Designing a nanobody against a DUF736 protein

The target is a DUF736 domain-containing protein from Phenylobacterium sp., possibly one domain of it: MTTIGTFTKAQDGTFHGTMRTLTFSVKAMVIRPSDRTAERAPDHRVYAGQLELGAAWTVTRPGKPECLAVTIDDAALPAPLHALLCQTDDGYELRWSRRKAG

The starting nanobody, numbered sequentially rather than by an antibody scheme: QVQLVESGGGLVQAGGSLRLSCAASESIDSFLFIGWFRQAPGPEREFVATIYVFVDKPYYRNSVKGRFTISRDNAKNTVYLQMNNMKPEDTAVYYCAATDGIDAVEEEDYDYWGQGTQVTVSS

Modelled complex:
């Protein structure tokens, strides 16, 4: 997996950080907790300023720290971007890998 | 065109088991959510189970948790609903549904639908 962003978590549960790829840069990205109407609804929303970029879901994996599954989509992207926001020693990293087609 | 084809419906006695299959015309990984709704006699479909495909996480309606299991087989482009300890209230037409969208809570959030398969649970 490739790290494409770094984040810190505030006490209110909001994540603040950056995301950068070769052609795409968000310097002030916010991942904010949101109320949900069902367990399957996202529990976070993703922003750059007032622009909503996507959503996130809290996931638990056996023997691993809790992560957020993040989906970002924008008119400039050729397809939705899916990445994991996972805890590290120093904060959180947004990690991406190419999804296998077919 | 995305196509979803359900199979495996039928008649089962209360306490019995049945497995539904949903064959997709595309890879399961092309969807963000894929799962099952059902419609008893009445106007509305209700959510049963779905898979958040990105991380392979299942979600269930509370009344079926512990009894139903959703799973997938990517090699066959197929999603399964294993229904155990079935009850008469599980009687319905079961629909496979899928979406690429992030808001996959209600039936109107799902873009692709199968034709449905009848499941009848006799007492």
């Amino acid at each position: 997996m490739t790290t494409i962003g770094t984040f810190t978590k505030a006490q209110d549960g909001t994540f603040h950080g950056t995301m950068r790829t070769l052609t795409f840069s968000v310097k002030a990205m916010v991942i904010r907790p949101s109320d949900r109407t069902a367990e399957r609804a996202p529990d976070h929303r993703v922003y750059a300023g007032q622009l909503e970029l996507g959503a996130a879901w809290t996931v638990t994996r056996p023997g691993k720290p809790e992560c957020l599954a993040v989906t970002i989509d924008d008119a400039a992207l050729p397809a939705p971007l899916h990445a994991l926001l996972c805890q590290t020693d120093d904060g959180y990293e947004l990690r991406w890998s190419r999804r296998k087609a077919g | 065109q995305v196509q979803l084809v359900e199979s495996g419906g039928g008649l089962v006695q209360a306490g019995g088991s049945l497995r539904l299959s949903c064959a997709a015309s595309e890879s399961i990984d092309s969807f963000l959510f894929i799962g099952w709704f059902r419609q008893a006699p009445g106007p509305e479909r209700e959510f049963v189970a779905t898979i958040y495909v990105f991380v392979d996480k299942p979600y269930y309606r509370n009344s079926v948790k512990g009894r139903f299991t959703i799973s997938r087989d990517n090699a066959k482009n197929t999603v399964y609903l294993q229904m155990n300890n079935m009850k008469p209230e599980d009687t319905a037409v079961y629909y496979c549904a899928a979406t690429d969208g992030i808001d996959a809570v209600e039936e109107e959030d799902y873009d692709y639908w199968g034709q449905g398969t009848q499941v009848t649970v006799s007492s």

All structures here, and all verdicts on whether a mutation helps, hurts or preserves binding, are computed rather than measured.

1. The first parent is the starting design, and the first mutation is D29->N in CDR1. The binder's D29 makes a backbone hydrogen bond to target R99. Under this mutation, the predicted interface becomes neither stronger nor weaker. Asparagine keeps that bond and adds one to the backbone of target K100, so the negative charge seems dispensable. The parent stays.

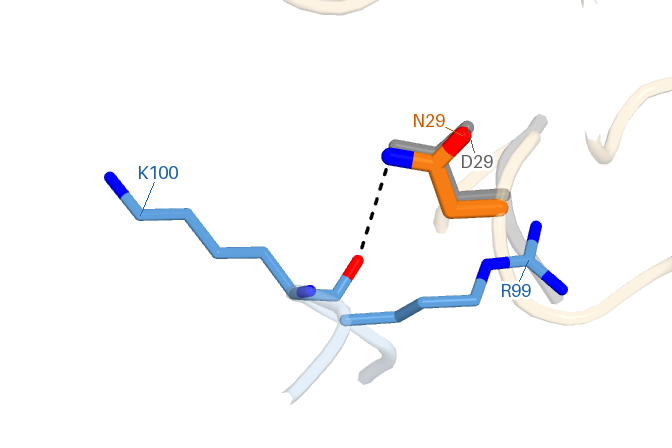
D29->N beside target R99 and K100, with the old side chain gray, the new one orange and target residues blue. Dashes in these pictures mark polar contacts in a single prediction; only those that persist from model to model count as bonds in the text.

2. D103->G removes a CDR3 side chain that forms a salt bridge with target R45. Predicted binding suffers badly, and the variant cannot be placed reliably on the target. Losing the charge pair is the likely cause, though glycine may also loosen the loop.

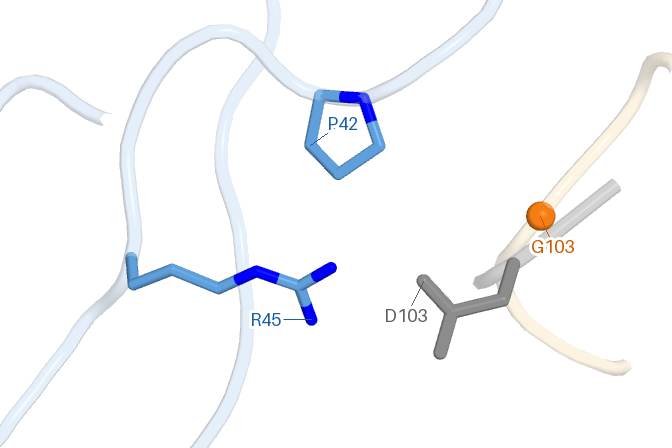
D103->G laid onto the parent's pose, with target P42 and R45.

3. In CDR2, F54 rests against target A69, H82, A83 and L84. F54->R gives a much worse predicted binder, with no dependable binding arrangement. A flexible, charged side chain is probably a poor substitute for a flat ring on this largely nonpolar patch.

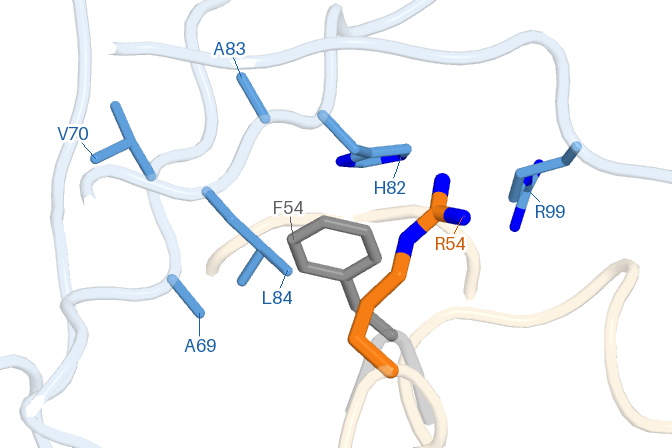
F54->R with target A69, H82, A83 and L84.

4. I102->W enlarges a CDR3 residue that lies on target G54, A55, W57 and T71. The likely effect is that binding gets stronger. Tryptophan keeps those contacts and extends to target L53 and D73. Meanwhile, binder V105 stops packing against target R40, and binder D103 comes near the like-charged target E52. Wider coverage of the strands may outweigh those costs. This variant becomes the parent.

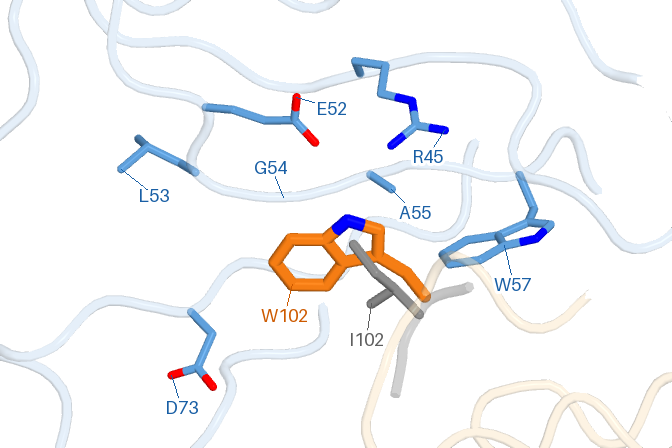
I102->W with target L53, G54, A55, W57 and D73.

5. V105->T alters a CDR3 residue that touches target A41 and makes a backbone hydrogen bond to target R40. With threonine introduced, predicted affinity falls sharply and the position of the binder becomes uncertain. The two side chains have nearly the same shape, which suggests that a hydroxyl is unwelcome where a methyl sat against the target loop.

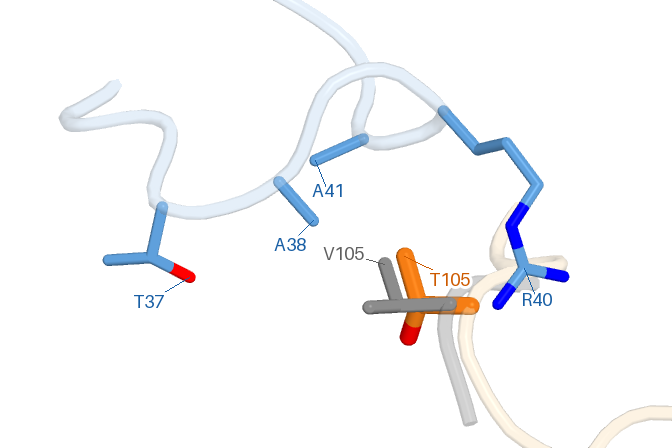
V105->T with target A38, R40 and A41.

6. L32->Y comes next, in CDR1, where leucine only grazes target W57, T71 and H82. Under this mutation, the modelled interface becomes far weaker, and no convincing complex emerges. Such light contacts don't explain the loss, although the larger ring may crowd the interface or disturb its own loop.

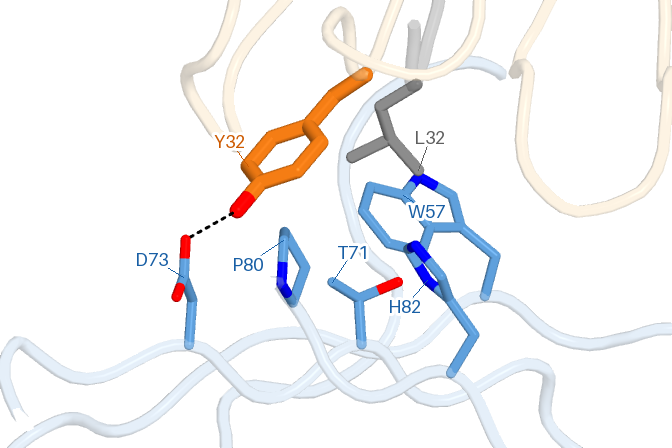
L32->Y with target W57, T71 and H82.

7. F54->I changes the binder's ring that, in this parent, meets target A69, H82, A83, L84 and R99. Predicted binding suffers heavily, with no settled placement. Isoleucine is hydrophobic too, so the patch seems to need the reach or flatness of phenylalanine as well.

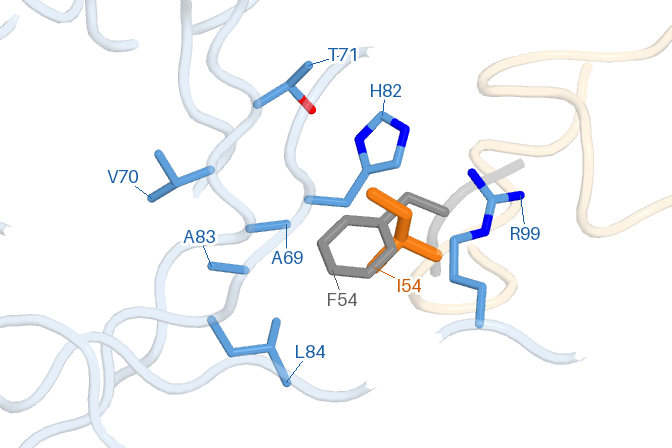
F54->I with target A69, H82, A83, L84 and R99.

8. In CDR1, F33 leans on target W57. F33->Y yields a much poorer predicted binder whose docking is unreliable. The only addition is a hydroxyl, so there may be no room or hydrogen-bonding partner for it at the tip of the ring.

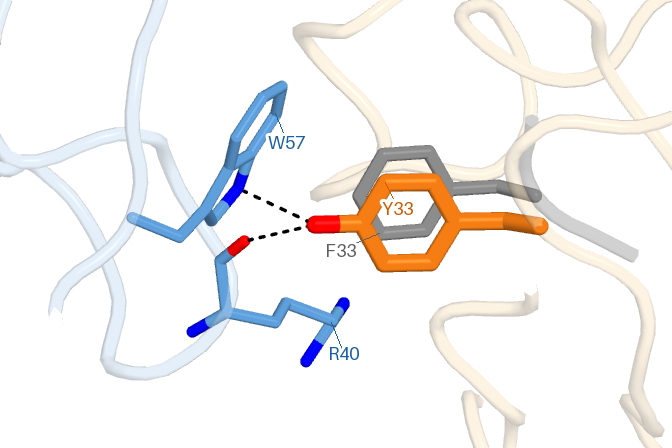
F33->Y with target R40 and W57.

9. F33->K replaces the same binder ring, and its contact with target W57, with a charged chain. The likely effect is that binding gets far weaker, and the modelled complex is again uncertain. Lysine can pair favorably with a tryptophan face, but this result and the tyrosine one point to a site that prefers a wholly nonpolar ring.

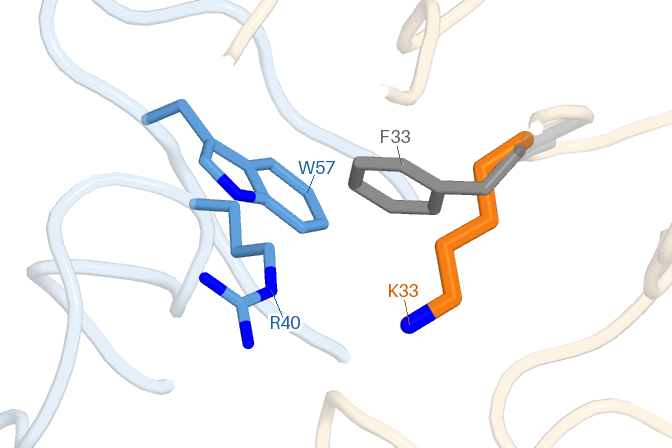
F33->K laid onto the parent's pose, with target R40 and W57.

10. D103->T swaps out the binder's aspartate, which pairs with target R45 and now also sits near target E52. With threonine introduced, computed affinity drops steeply and no trustworthy arrangement is found. Any relief from repulsion by E52 apparently cannot pay for the lost salt bridge.

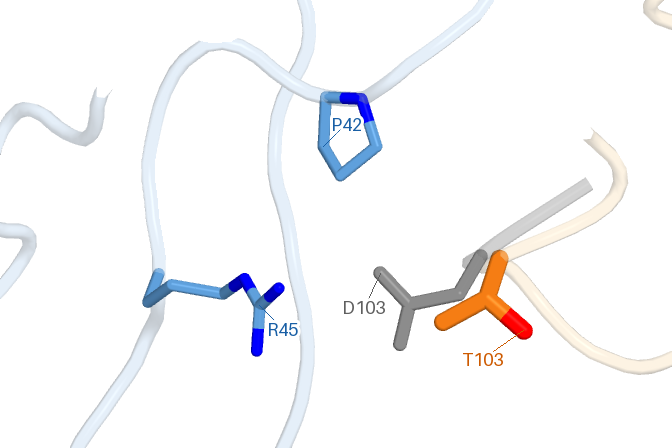
D103->T with target P42 and R45.

11. Y52->L trims a CDR2 residue that contacts target W57 and A69. Under this mutation, the predicted interface becomes much stronger. Leucine keeps only the W57 contact, and its neighbors rearrange. Binder F54 trades target A83 and L84 for V70, while binder V55 moves from target V59 to A69. The smaller side chain may let CDR2 settle more comfortably on the strands. The new parent carries L52 and W102.

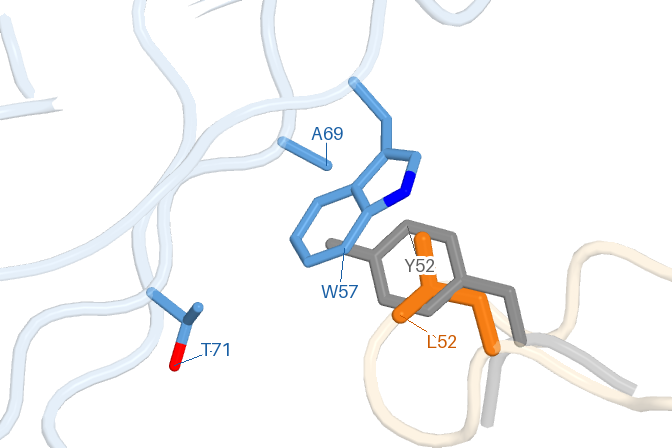
Y52->L with target W57, A69 and T71.

12. D103->E lengthens the binder's acid that bridges to target R45 close to target E52. Predicted binding is essentially unaffected. Glutamate keeps both the salt bridge and the like-charged neighbor, and binder W102 gains a contact with target P42. Charge seems to matter more here than exact length. The parent keeps D103.

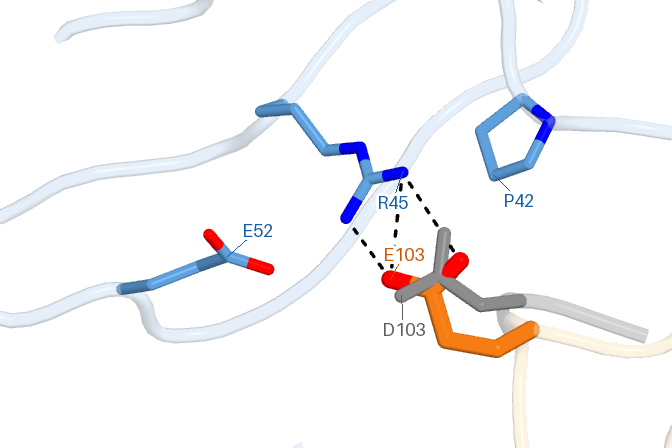
D103->E with target P42, R45 and E52.

13. L52->V shortens the CDR2 side chain lying against target W57. The prediction is a far worse binder. Valine still touches W57 and binder T50 gains a contact with target R40, but binder W102 loses its hold on W57. Perhaps valine, shorter and branched nearer the backbone, underfills a space that tyrosine overfills, unsettling the packing around W57.

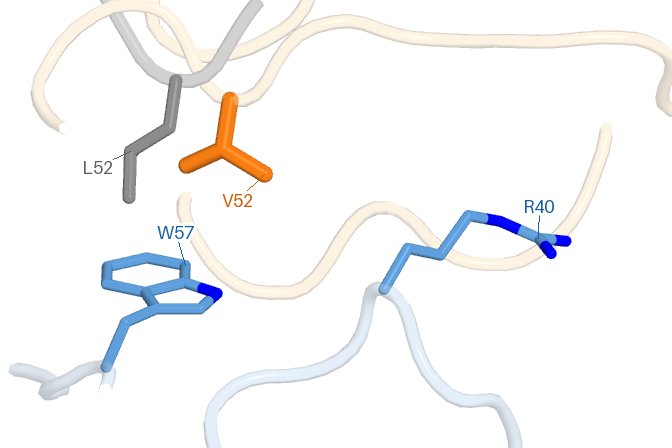
L52->V with target R40 and W57.

14. T50->L changes a CDR2 residue that just brushes target R40. The likely effect is that binding gets neither stronger nor weaker. Leucine makes equally little contact with R40, though binder V55 regains target V59. The position appears to contribute little with either side chain, and T50 stays.

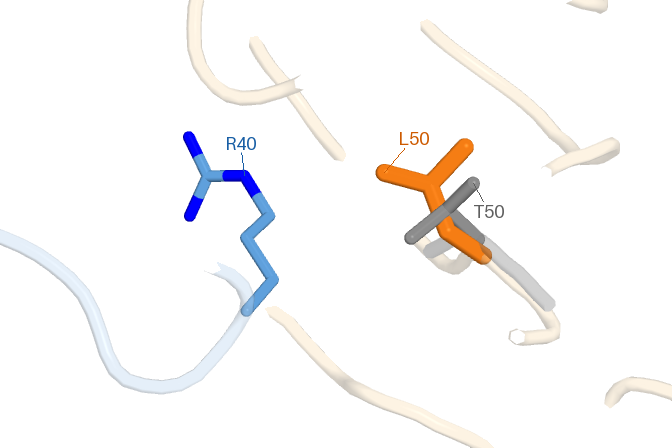
T50->L with target R40.

15. D103->A cuts the binder's partner for target R45 back to a methyl group, also removing the charge near target E52. With alanine introduced, predicted affinity falls a long way. Alanine only skims target R40, A41 and P42, and binder W102 loses a hydrogen bond to E52 that it makes in this parent. As with glycine and threonine, the missing negative charge is the likeliest reason.

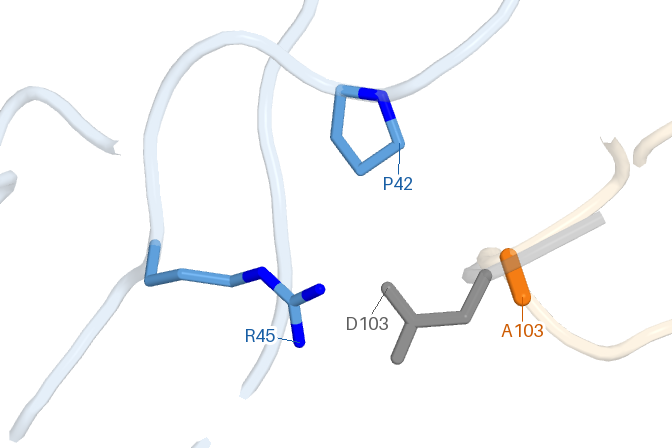
D103->A with target P42 and R45.

16. W102->V shrinks the CDR3 residue that hydrogen-bonds to target E52 and covers target L53, G54, A55, W57 and T71. Under this mutation, the predicted interface stays about as strong. Valine reaches only A55 and W57, and binder L32 loses target T71, but binder D103 is no longer close to E52. Less repulsion may offset less packing, so tryptophan's earlier gain over isoleucine is probably not a simple matter of size. The parent keeps W102.

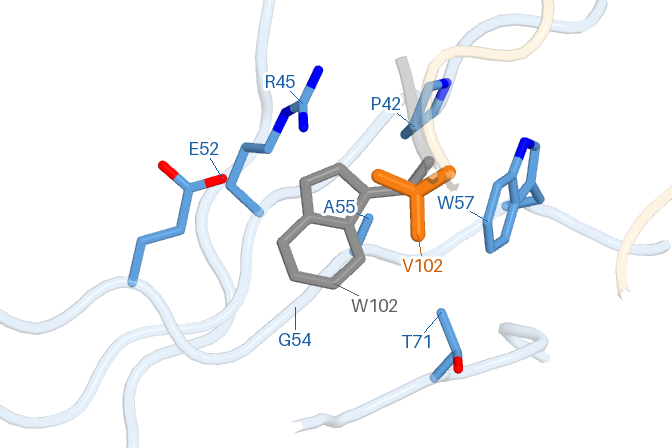
W102->V with target E52, G54, A55, W57 and T71.

17. F54->N puts a small polar group in place of the CDR2 ring, which now lies on target A69, V70 and H82. Predicted binding suffers greatly. Asparagine retains only H82, while binder L32 loses target T71 and binder W102 loses its bond to target E52. Binder D29 gains a backbone hydrogen bond to target R99 and binder V55 reaches target V59, but these evidently don't compensate. Like arginine and isoleucine, asparagine probably cannot cover the patch as a ring does.

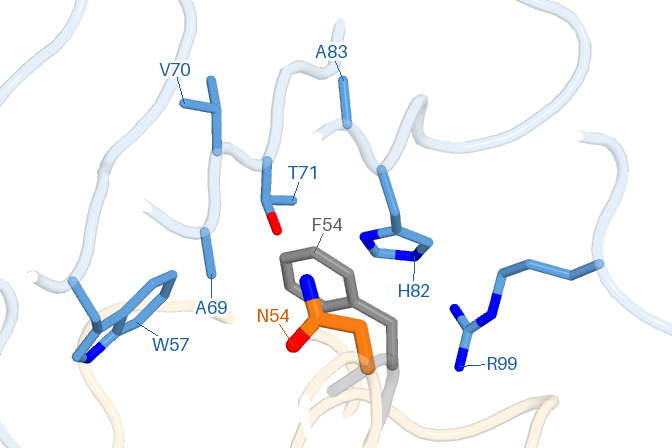
F54->N with target A69, V70 and H82.

The best design overall comes from trial 11 and carries Y52->L and I102->W. It is predicted to bind far better than the starting design, with a confidently modelled interface.

Its sequence is: QVQLVESGGGLVQAGGSLRLSCAASESIDSFLFIGWFRQAPGPEREFVATILVFVDKPYYRNSVKGRFTISRDNAKNTVYLQMNNMKPEDTAVYYCAATDGWDAVEEEDYDYWGQGTQVTVSS

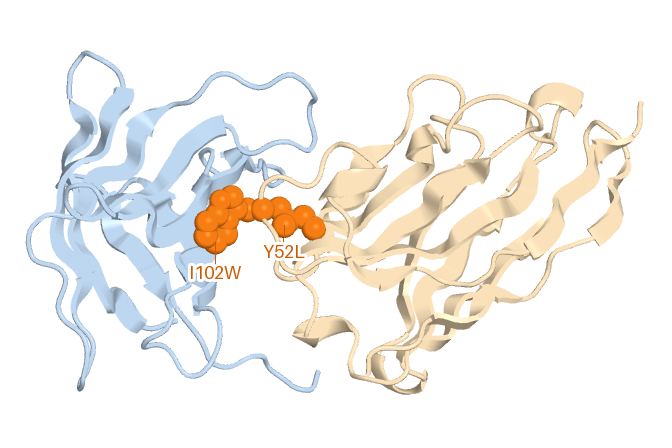
The final complex, with the target pale blue, the binder pale orange and the side chains that differ from the start as orange spheres.

For this target, the predictions favor nonpolar packing on the strands around W57, together with an acid facing R45. On the binder, that means phenylalanine at 33 and leucine at 52 against target W57, and phenylalanine at 54 over target A69, V70 and H82. Position 103 needs a negative charge, from aspartate or glutamate, and valine at 105 suits the target loop at A38 to A41.

There is more freedom at binder position 102, where tryptophan is predicted to beat isoleucine but valine roughly matches tryptophan once L52 is present. Position 29 accepts aspartate or asparagine, and position 50 accepts threonine or leucine. The predictions argue against a neutral residue at 103, losing the ring at 54, tyrosine or valine at 52, tyrosine at 32, and polar groups at 33 or 105, even a single hydroxyl.